A surface that mixes acidic side chains, exposed hydrophobic patches and a glycine-rich loop poses an awkward problem for a binder. Charges resist losing their water, hydrophobic groups need a close fit, and glycine offers only backbone to hold. Such a site lies on our target, a PRC-barrel domain-containing protein from Halobacteria.

Target sequence: MNTATIDDERIEERIENPEPKHLLRLREGRVIGVHTDSYDIIGRVTEEGELEVASDGEVGVIVSIYILLGGGESQFAYLIYSNDSLGEKMELNIVGPGGESEPLEGLEVVSDE

Starting nanobody: QVQLQESGGGLVQPGGSLRLSCAASGRTFSILLMSWFRQAPGKEREFVAVAAKNPDKTFYADSVQGRFTVSRDDAKNTVYLQMNSLKPEDTAVYYCAIRLFRSTSNHYDYWGQGTQVTVSS

Co-folded model of the target and the binder:
């Protein structure tokens, strides 16, 4: 498992157990730290998320990131919020052979400056 | 509630080309990943390629890099695999798989039935 960290002085905001609002305010180009049980990655937001509501009332947000460090051979990932009849999920999905997802546990937003 | 149907397989000479298609039908909100896998006789199913939600974000197995191209048409919920410079080692049943962004599992949600590709003289 690869571990990547961001210097504390560069962190603008540190968030435990992120909520949908934390995904919705991430802007393209922003560098972020992403933490799950198995992963500590540093990525850059490549596509901002928008709140989507399906005709059956299910809700989702998808933020796309390019992995800078900590993703092994994978170069892309998603941060995914979903809320449906089975409940809410907030997950990291790493684009690769397994299609793997894990609960998103932490998010760090890096200062632009 | 999603069905996947692969097509485009067949018999081809070494060096030839084939284009596989896989259409998803049924209820989908948004498809996060559309992937191709293959399984040769006596071997485990192996990953071939994946097209992420943004089709320009792709990932390939080393064995097919540079020869295969995955693409997707989200208006049709269809993924394609263009296979060029085919080798006998590419002989396998090819499966498509999808992951919805609103998934109940940590892996691919739906799999197709497969289409046979045979590369032989």
């Amino acid at each position: 498992m690869n571990t990547a960290t961001i210097d504390d002085e560069r962190i603008e905001e540190r968030i435990e157990n992120p909520e949908p609002k934390h995904l919705l305010r991430l802007r393209e180009g922003r560098v972020i730290g992403v933490h799950t049980d198995s992963y500590d990655i540093i990525g850059r937001v490549t596509e901002e998320g928008e709140l989507e509501v399906a005709s059956d009332g299910e809700v989702g947000v998808i933020v796309s990131i390019y992995i800078l460090l900590g993703g092994g051979e994978s170069q892309f990932a998603y941060l995914i919020y979903s809320n449906d009849s089975l409940g809410e999920k907030m997950e990291l999905n790493i684009v690769g052979p397994g299609g793997e997802s894990e609960p998103l546990e932490g998010l760090e937003v890096v200062s632009d400056e | 509630q999603v069905q996947l149907q692969e097509s485009g397989g067949g018999l081809v000479q070494p060096g030839g080309s084939l284009r596989l298609s896989c259409a998803a039908s049924g209820r989908t909100f948004s498809i996060l990943l559309m992937s191709w896998f293959r399984q040769a006789p006596g071997k485990e199913r192996e990953f071939v390629a994946v097209a992420a939600k943004n089709p320009d974000k792709t990932f390939y197995a080393d064995s097919v890099q540079g020869r295969f191209t995955v693409s997707r048409d989200d208006a049709k919920n269809t993924v394609y695999l263009q296979m060029n410079s085919l080798k006998p080692e590419d002989t396998a049943v090819y499966y498509c798989a999808i992951r919805l962004f609103r998934s109940t599992s940590n892996h691919y949600d739906y799999w197709g039935q497969g289409t046979q590709v045979t590369v032989s003289s």

Each chain is numbered sequentially, without an antibody numbering scheme, and all mutations are in the nanobody, mostly or wholly within its binding loops, CDR1 to CDR3. Every structure and binding outcome here is computed, and none is measured. Each mutant is built on and compared with the best design so far, called the reference. At first this is the starting nanobody, which has no reliably predicted binding position.

## Mutant 1: L32V

L32V shortens a hydrophobic side chain in CDR1, where Leu32 has no contacts we can yet trust. Predicted binding deteriorates, and the reference stays. The mutant also lacks a dependable placement, so contacts cannot explain the difference.

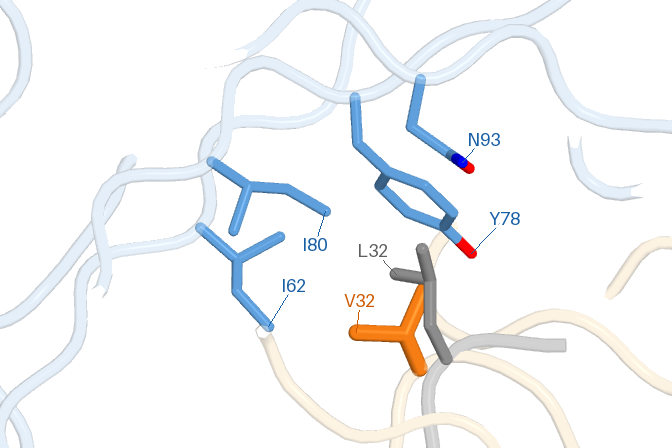
L32V near target Ile62, Tyr78, Ile80 and Asn93, with the old side chain gray, the new one orange and target residues blue. Each close-up shows one of several predicted models, with close polar atoms joined by dashes; the text follows the consensus of the predictions, so the two can differ.

## Mutant 2: S30N/F101I

S30N lengthens a polar side chain in CDR1, and F101I replaces an aromatic ring in CDR3 with a branched aliphatic group. Neither old residue has reliable contacts. The pair is predicted to bind better and becomes the reference. A defined complex emerges, with Ile101 against target Ile62 and Asn30 just grazing target Glu52. The hydrophobic pairing is an appealing explanation, but neither mutation is tested alone.

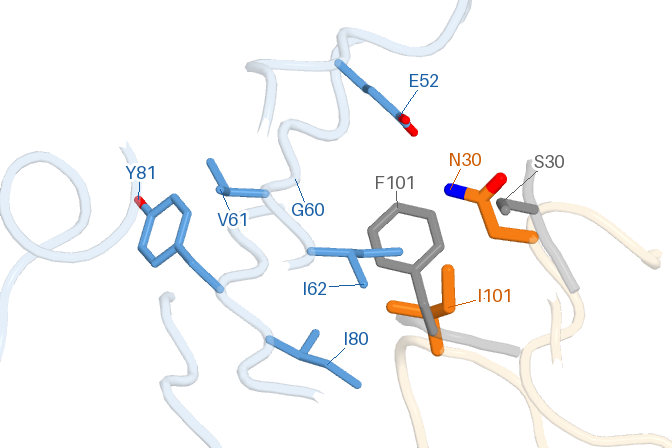
S30N/F101I with target Glu52, Gly60, Val61, Ile62, Ile80 and Tyr81.

## Mutant 3: Y108R

Y108R alters CDR3 at a tyrosine that lies against target Gly98 and Gly99 and hydrogen-bonds to the backbone of target Gly96. The modelled interaction is far poorer than the reference's, and the nanobody loses its defined placement. A flat ring can rest on the exposed backbone of glycines, which a flexible, charged arginine probably does less well.

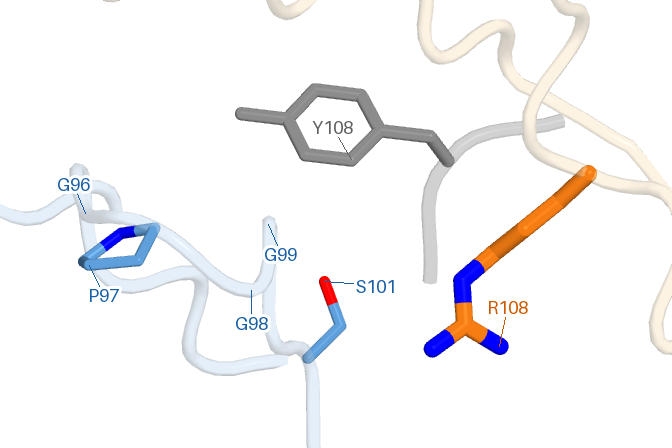
Y108R laid onto the reference pose, beside target Gly96 to Gly99 and Ser101.

## Mutant 4: Y108N

Y108N gives the same position on the target's glycine-rich loop a small, neutral amide. With it in place, the nanobody is expected to bind worse. Asn108 only brushes target Gly98 and Gly99. Binder Leu33 also leaves target Gly99, although binder Thr104 gains contact with target Leu86. Asparagine can form hydrogen bonds, but seems to lack the necessary reach and surface.

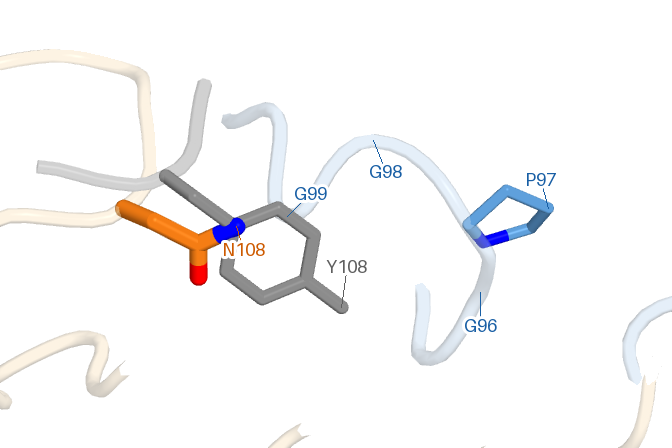
Y108N beside target Gly96, Pro97, Gly98 and Gly99.

## Mutant 5: K53W

K53W changes a CDR2 lysine that rests on target Ile62 and hydrogen-bonds through its backbone to target Tyr78. The predicted complex weakens. Yet Trp53 keeps both contacts, and binder Asn54 gains hydrogen bonds to target Ser64 and Tyr78. The contacts do not explain this result, though losing a positive charge near an acidic protein might contribute.

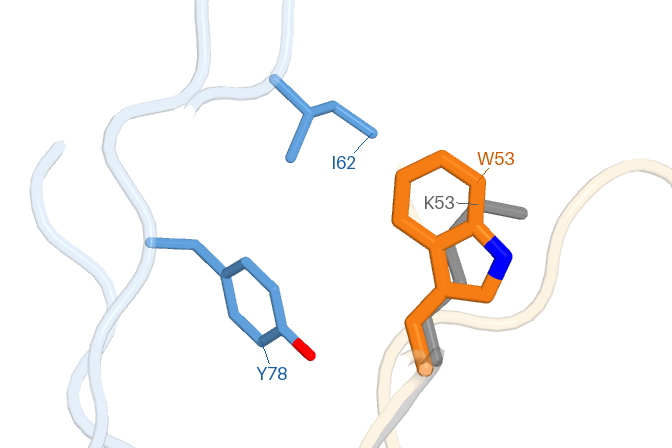
K53W with target Ile62 and Tyr78.

## Mutant 6: L32F/R99P

L32F enlarges a leucine nestled against target Tyr78, Ile80 and Asn93. R99P removes a CDR3 arginine that hydrogen-bonds to target Ser101 and the backbone of target Gly99. Computed binding deteriorates sharply, and no reliable placement survives. Phenylalanine may crowd its site, while proline cannot donate hydrogen bonds and restricts the loop's shape. Either or both could be responsible.

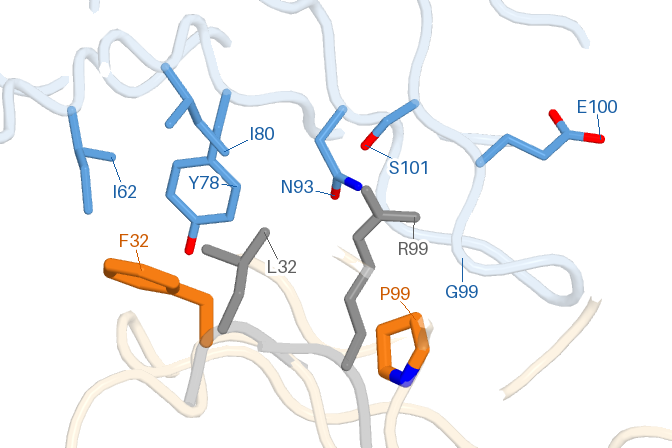
L32F/R99P laid onto the reference pose, near target Tyr78, Ile80, Asn93, Gly99 and Ser101.

## Mutant 7: Y108D

Y108D puts a short, negative side chain where tyrosine covers target Gly98 and Gly99 and bonds to target Gly96. Relative to the reference, it is predicted to bind far worse, with no well-defined complex. Positive, neutral and negative replacements have now all fallen short, suggesting that the ring matters and that adding either charge makes its loss harder to bear.

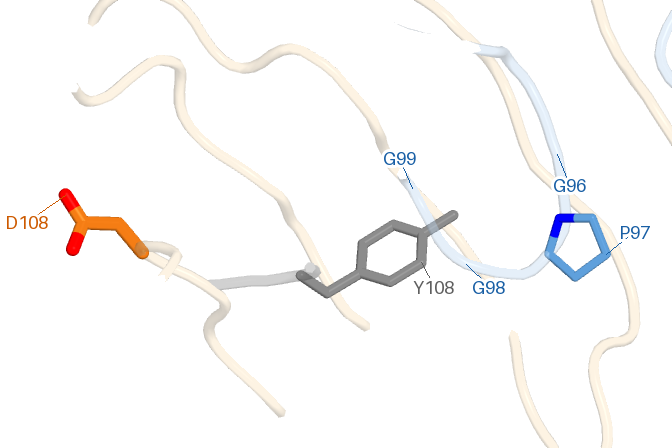
Y108D laid onto the reference pose, beside target Gly96 to Gly99.

## Mutant 8: R102H

R102H replaces a CDR3 arginine that touches target Ser82 and forms a salt bridge with target Asp84. Predicted binding is about equal to that of the reference, which is retained. His102 lies against target Glu58, Val59 and Ser82 and hydrogen-bonds to the Val59 backbone, while binder Thr104 meets target Leu86. These contacts may compensate for the salt bridge, or the bridge may have been worth little.

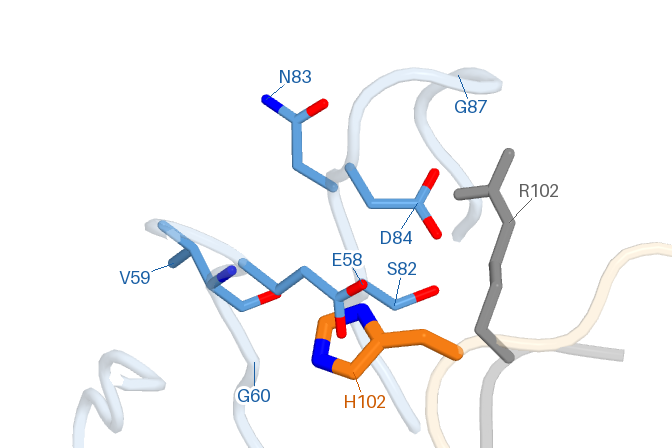
R102H with target Glu58, Val59, Ser82 and Asp84.

## Mutant 9: K57N

K57N exchanges a CDR2 lysine lying against target Phe76 for a shorter, neutral residue. The nanobody is now expected to bind far better, and this mutant becomes the reference. Asn57 keeps the Phe76 contact and adds a hydrogen bond to target Tyr78. Binder Asn54 settles against that tyrosine and hydrogen-bonds to it and to target Ser64, while binder Lys53 gives up its backbone bond to Tyr78. Removing a charge from this aromatic patch plausibly lets CDR2 sit more comfortably.

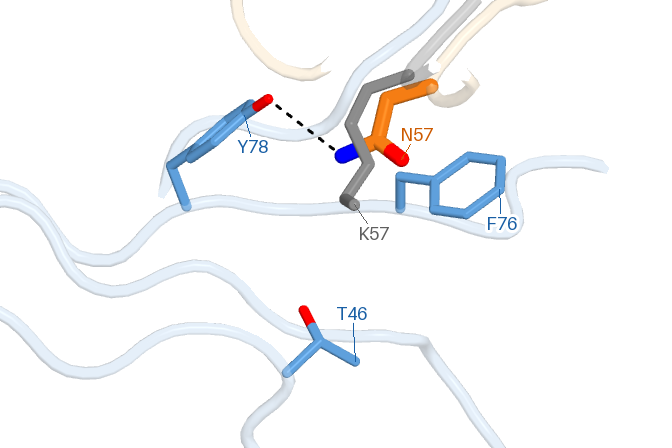
K57N with target Thr46, Phe76 and Tyr78.

## Mutant 10: K53A/N57K

K53A trims a lysine touching target Ile62 and Tyr78, while N57K restores lysine where asparagine contacts target Phe76 and Tyr78. Together they greatly weaken the modelled complex. Ala53 scarcely reaches Tyr78, and Lys57 keeps only Phe76. Binder Asn54 loses hydrogen bonds to target Glu47 and Ser64, along with its backbone bond to Tyr78. Undoing K57N could account for much of this, so the cost of K53A remains unknown.

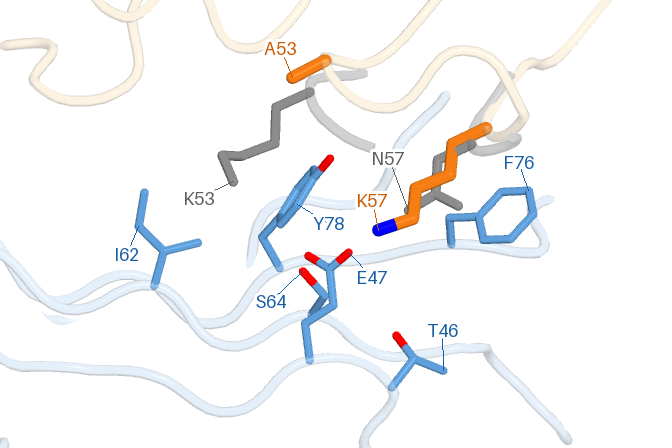
K53A/N57K with target Glu47, Ile62, Ser64, Phe76 and Tyr78.

## Mutant 11: S103R

S103R enlarges a CDR3 serine whose backbone hydrogen-bonds to target Lys89. Binding is predicted to deteriorate. Arg103 finds no lasting partner, and binder Asn106 loses its backbone pairing with target Ser101. Both lost bonds involve the main chain, which suggests that the larger residue disturbs the loop's shape.

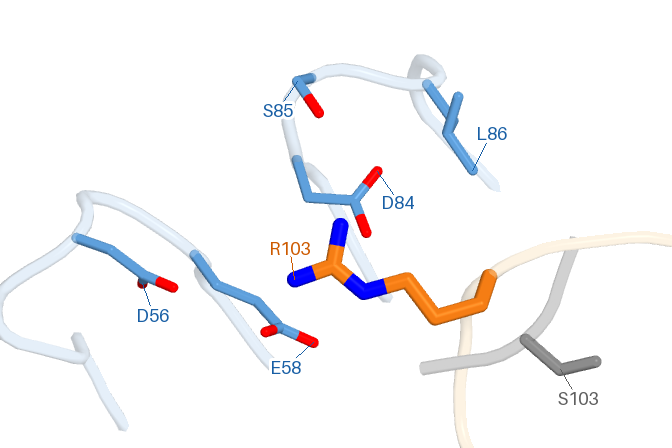
S103R near target Asp56, Glu58, Asp84, Ser85 and Leu86.

## Mutant 12: F59G

F59G removes a CDR2 ring that spans target Glu73, Ser74, Gly96 and Pro97. Relative to the reference, this mutant is expected to bind worse. Binder Gly59 makes no steady contact. Binder Val50 gains contact with target Val95, and binder Tyr108 a hydrogen bond to the target Gly96 backbone, but these apparently cannot replace a ring bridging two target loops.

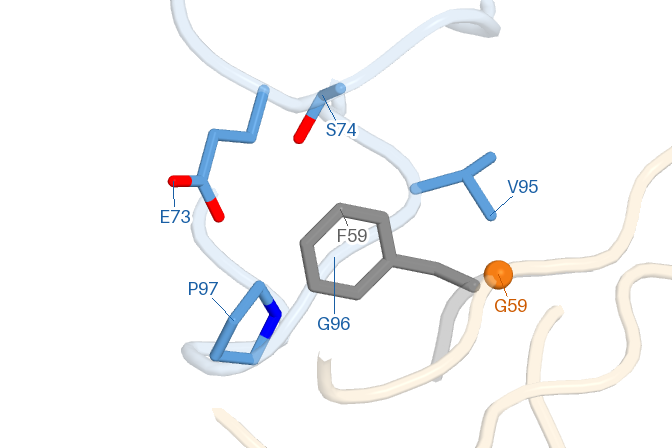
F59G with target Glu73, Ser74, Val95, Gly96 and Pro97.

## Mutant 13: N54K/R102W

N54K replaces the CDR2 asparagine that hydrogen-bonds to target Glu47, Ser64 and Tyr78. R102W replaces an arginine that in this reference forms a salt bridge with target Glu58. The computed interaction is poorer. Lys54 retains only a backbone bond to Tyr78, whereas Trp102 touches target Glu52, Val59, Gly60 and Ser82 and bonds to the Val59 backbone. The lost asparagine network is the likelier cause, although the two mutations cannot be separated here.

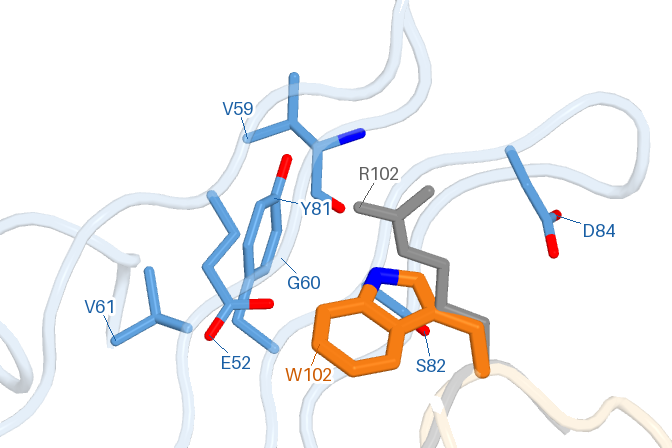
R102W with target Glu52, Val59, Gly60, Ser82 and Asp84.

## Mutant 14: N57M

N57M puts a nonpolar side chain where asparagine touches target Phe76 and hydrogen-bonds to target Tyr78. Predicted binding stays about the same, so the reference keeps Asn57. Met57 lies against both rings, and binder Lys53 regains its backbone bond to Tyr78. The hydrogen bond from position 57 therefore seems replaceable. What asparagine and methionine share, and lysine lacks, is neutrality.

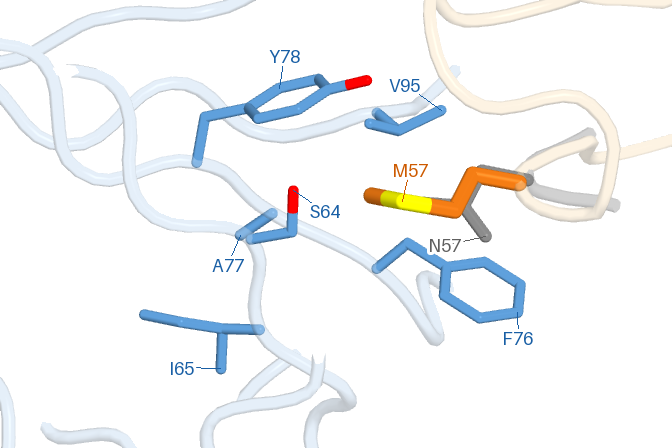
N57M with target Ser64, Phe76, Tyr78 and Val95.

## Mutant 15: S103Q

S103Q tries a longer but uncharged residue at the serine whose backbone bonds to target Lys89. The modelled complex weakens. Gln103 makes only glancing contact with Lys89, and binder Asn106 again loses its backbone pairing with target Ser101. Since glutamine and arginine have similar effects, size is a more plausible cause than charge.

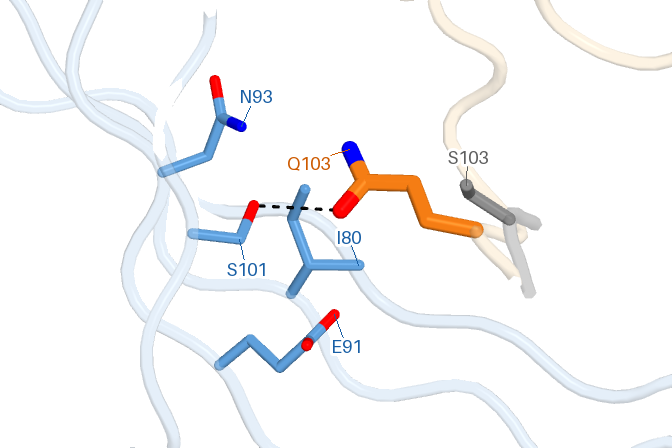
S103Q near target Ile80, Glu91, Asn93 and Ser101.

## Mutant 16: R102H

R102H returns, this time in a reference whose arginine pairs with target Glu58. Expected binding is essentially unchanged, and arginine stays. His102 touches Glu58 without a salt bridge, while binder Lys53 gains a backbone bond to target Tyr78. The same result in two backgrounds suggests that a salt bridge here is optional.

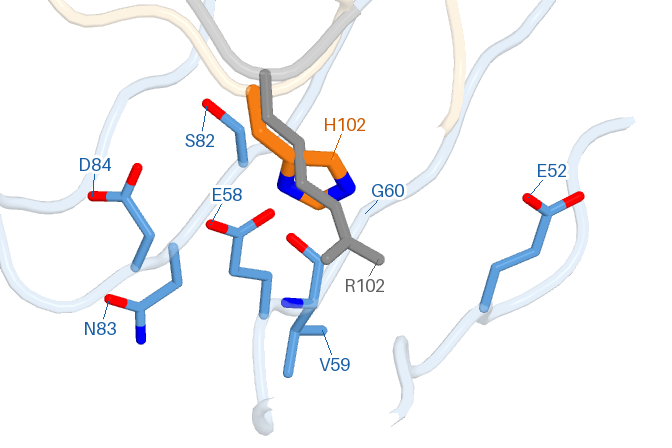
R102H with target Glu52, Glu58, Val59, Ser82 and Asp84.

## Mutant 17: L32F

L32F now appears alone, enlarging the leucine that contacts target Tyr78 and Asn93. It is predicted to bind far worse than the reference. Phe32 touches both and target Ile80 too, and binder Arg102 gains a salt bridge with target Asp84. However, binder Asn54 loses its packing on Tyr78 and its side-chain hydrogen bonds to target Ser64 and Tyr78. The bulkier ring probably unsettles CDR2, showing how a residue can gain contacts at its neighbours' expense.

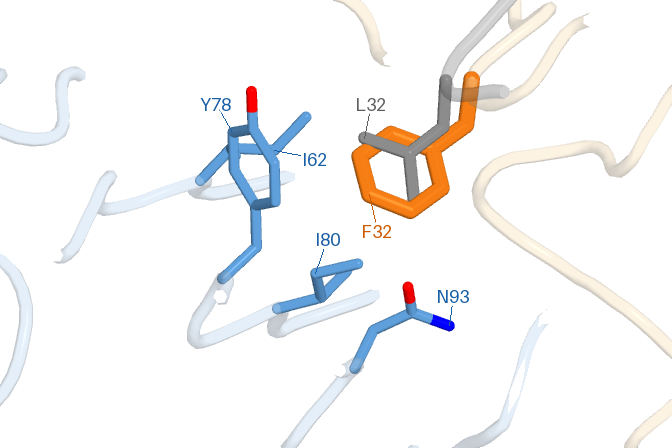
L32F with target Ile62, Tyr78, Ile80 and Asn93.

## Mutant 18: R99K

R99K keeps the charge of an arginine that forms a salt bridge with target Glu91 and a hydrogen bond with target Ser101, but also sits near positively charged target Lys89. The computed interaction improves, making this the reference. Lys99 bonds to target Ser101 and the target Gly99 backbone, with neither the salt bridge nor the close approach to Lys89. Binder Val50 and Tyr108 engage target Gly96, and binder Ile101 reaches target Ile80. Less repulsion and closer seating may outweigh the lost bridge.

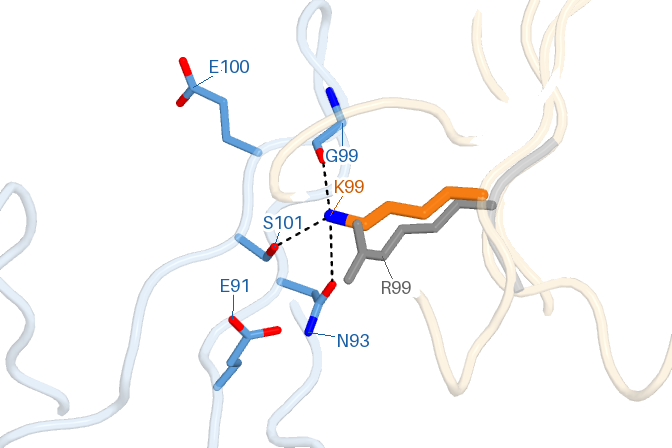
R99K with target Glu91, Asn93, Gly99, Glu100 and Ser101.

## Mutant 19: H107G

H107G removes the side chain of a CDR3 histidine that hydrogen-bonds to the backbone of target Gly98. Predicted binding is about the same, and the reference stands. Gly107 merely skims target Gly98 and Gly99, so the histidine's bond appears to contribute little.

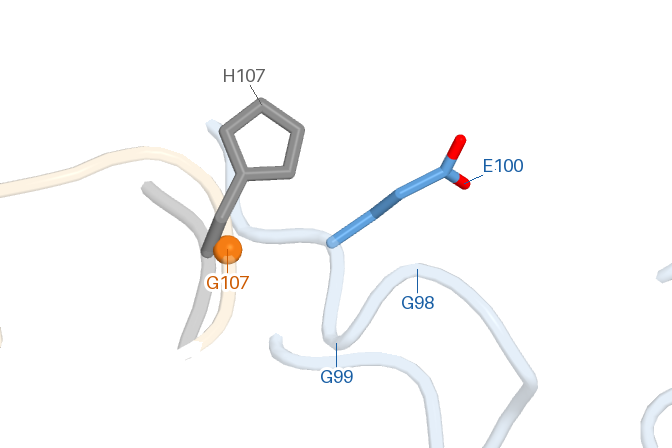
H107G beside target Gly98, Gly99 and Glu100.

## The best design and the target's preferences

The best design is mutant 18, which carries S30N/K57N/R99K/F101I. It has a confidently modelled interface and is predicted to bind far better than the starting nanobody.

Final sequence: QVQLQESGGGLVQPGGSLRLSCAASGRTFNILLMSWFRQAPGKEREFVAVAAKNPDNTFYADSVQGRFTVSRDDAKNTVYLQMNSLKPEDTAVYYCAIKLIRSTSNHYDYWGQGTQVTVSS

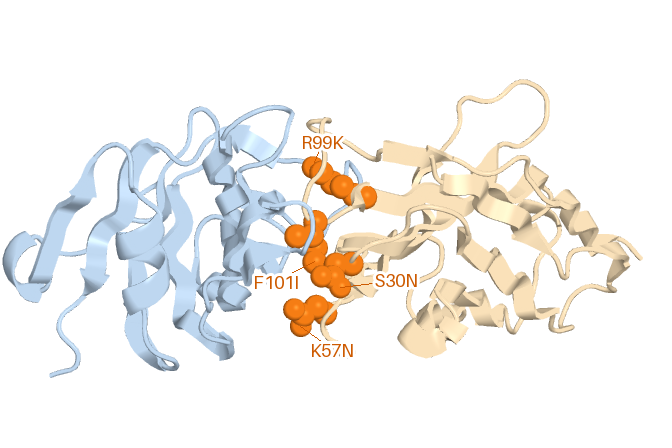
The final complex, with the target pale blue, the binder pale orange and side chains that differ from the start as orange spheres.

Around target Tyr78, the predictions favor a close fit and neutral side chains. Binder position 32 prefers leucine to both valine and phenylalanine. Position 57, beside target Phe76, takes asparagine or methionine in preference to lysine. Binder Asn54 links target Glu47, Ser64 and Tyr78, Lys53 is favored over tryptophan, and Ile101 covers target Ile62 and Ile80. The roles of Asn54 and Ile101 are less certain, because neither was changed alone.

Along the target's glycine-rich loop, the predictions favor aromatic rings at binder positions 59 and 108, phenylalanine and tyrosine respectively. Lysine at position 99 suits the nearby target backbone and Ser101, and a small serine at 103 appears to preserve CDR3's backbone bonds. Positions 102 and 107 are more tolerant.

The changes to avoid, according to these models, are extra bulk at 32, 53 or 103, lysine at 57, and loss of either aromatic ring, especially for a charged residue at 108. Although the target is acidic, the predictions favor shape and well-placed hydrogen bonds over simply adding positive charge.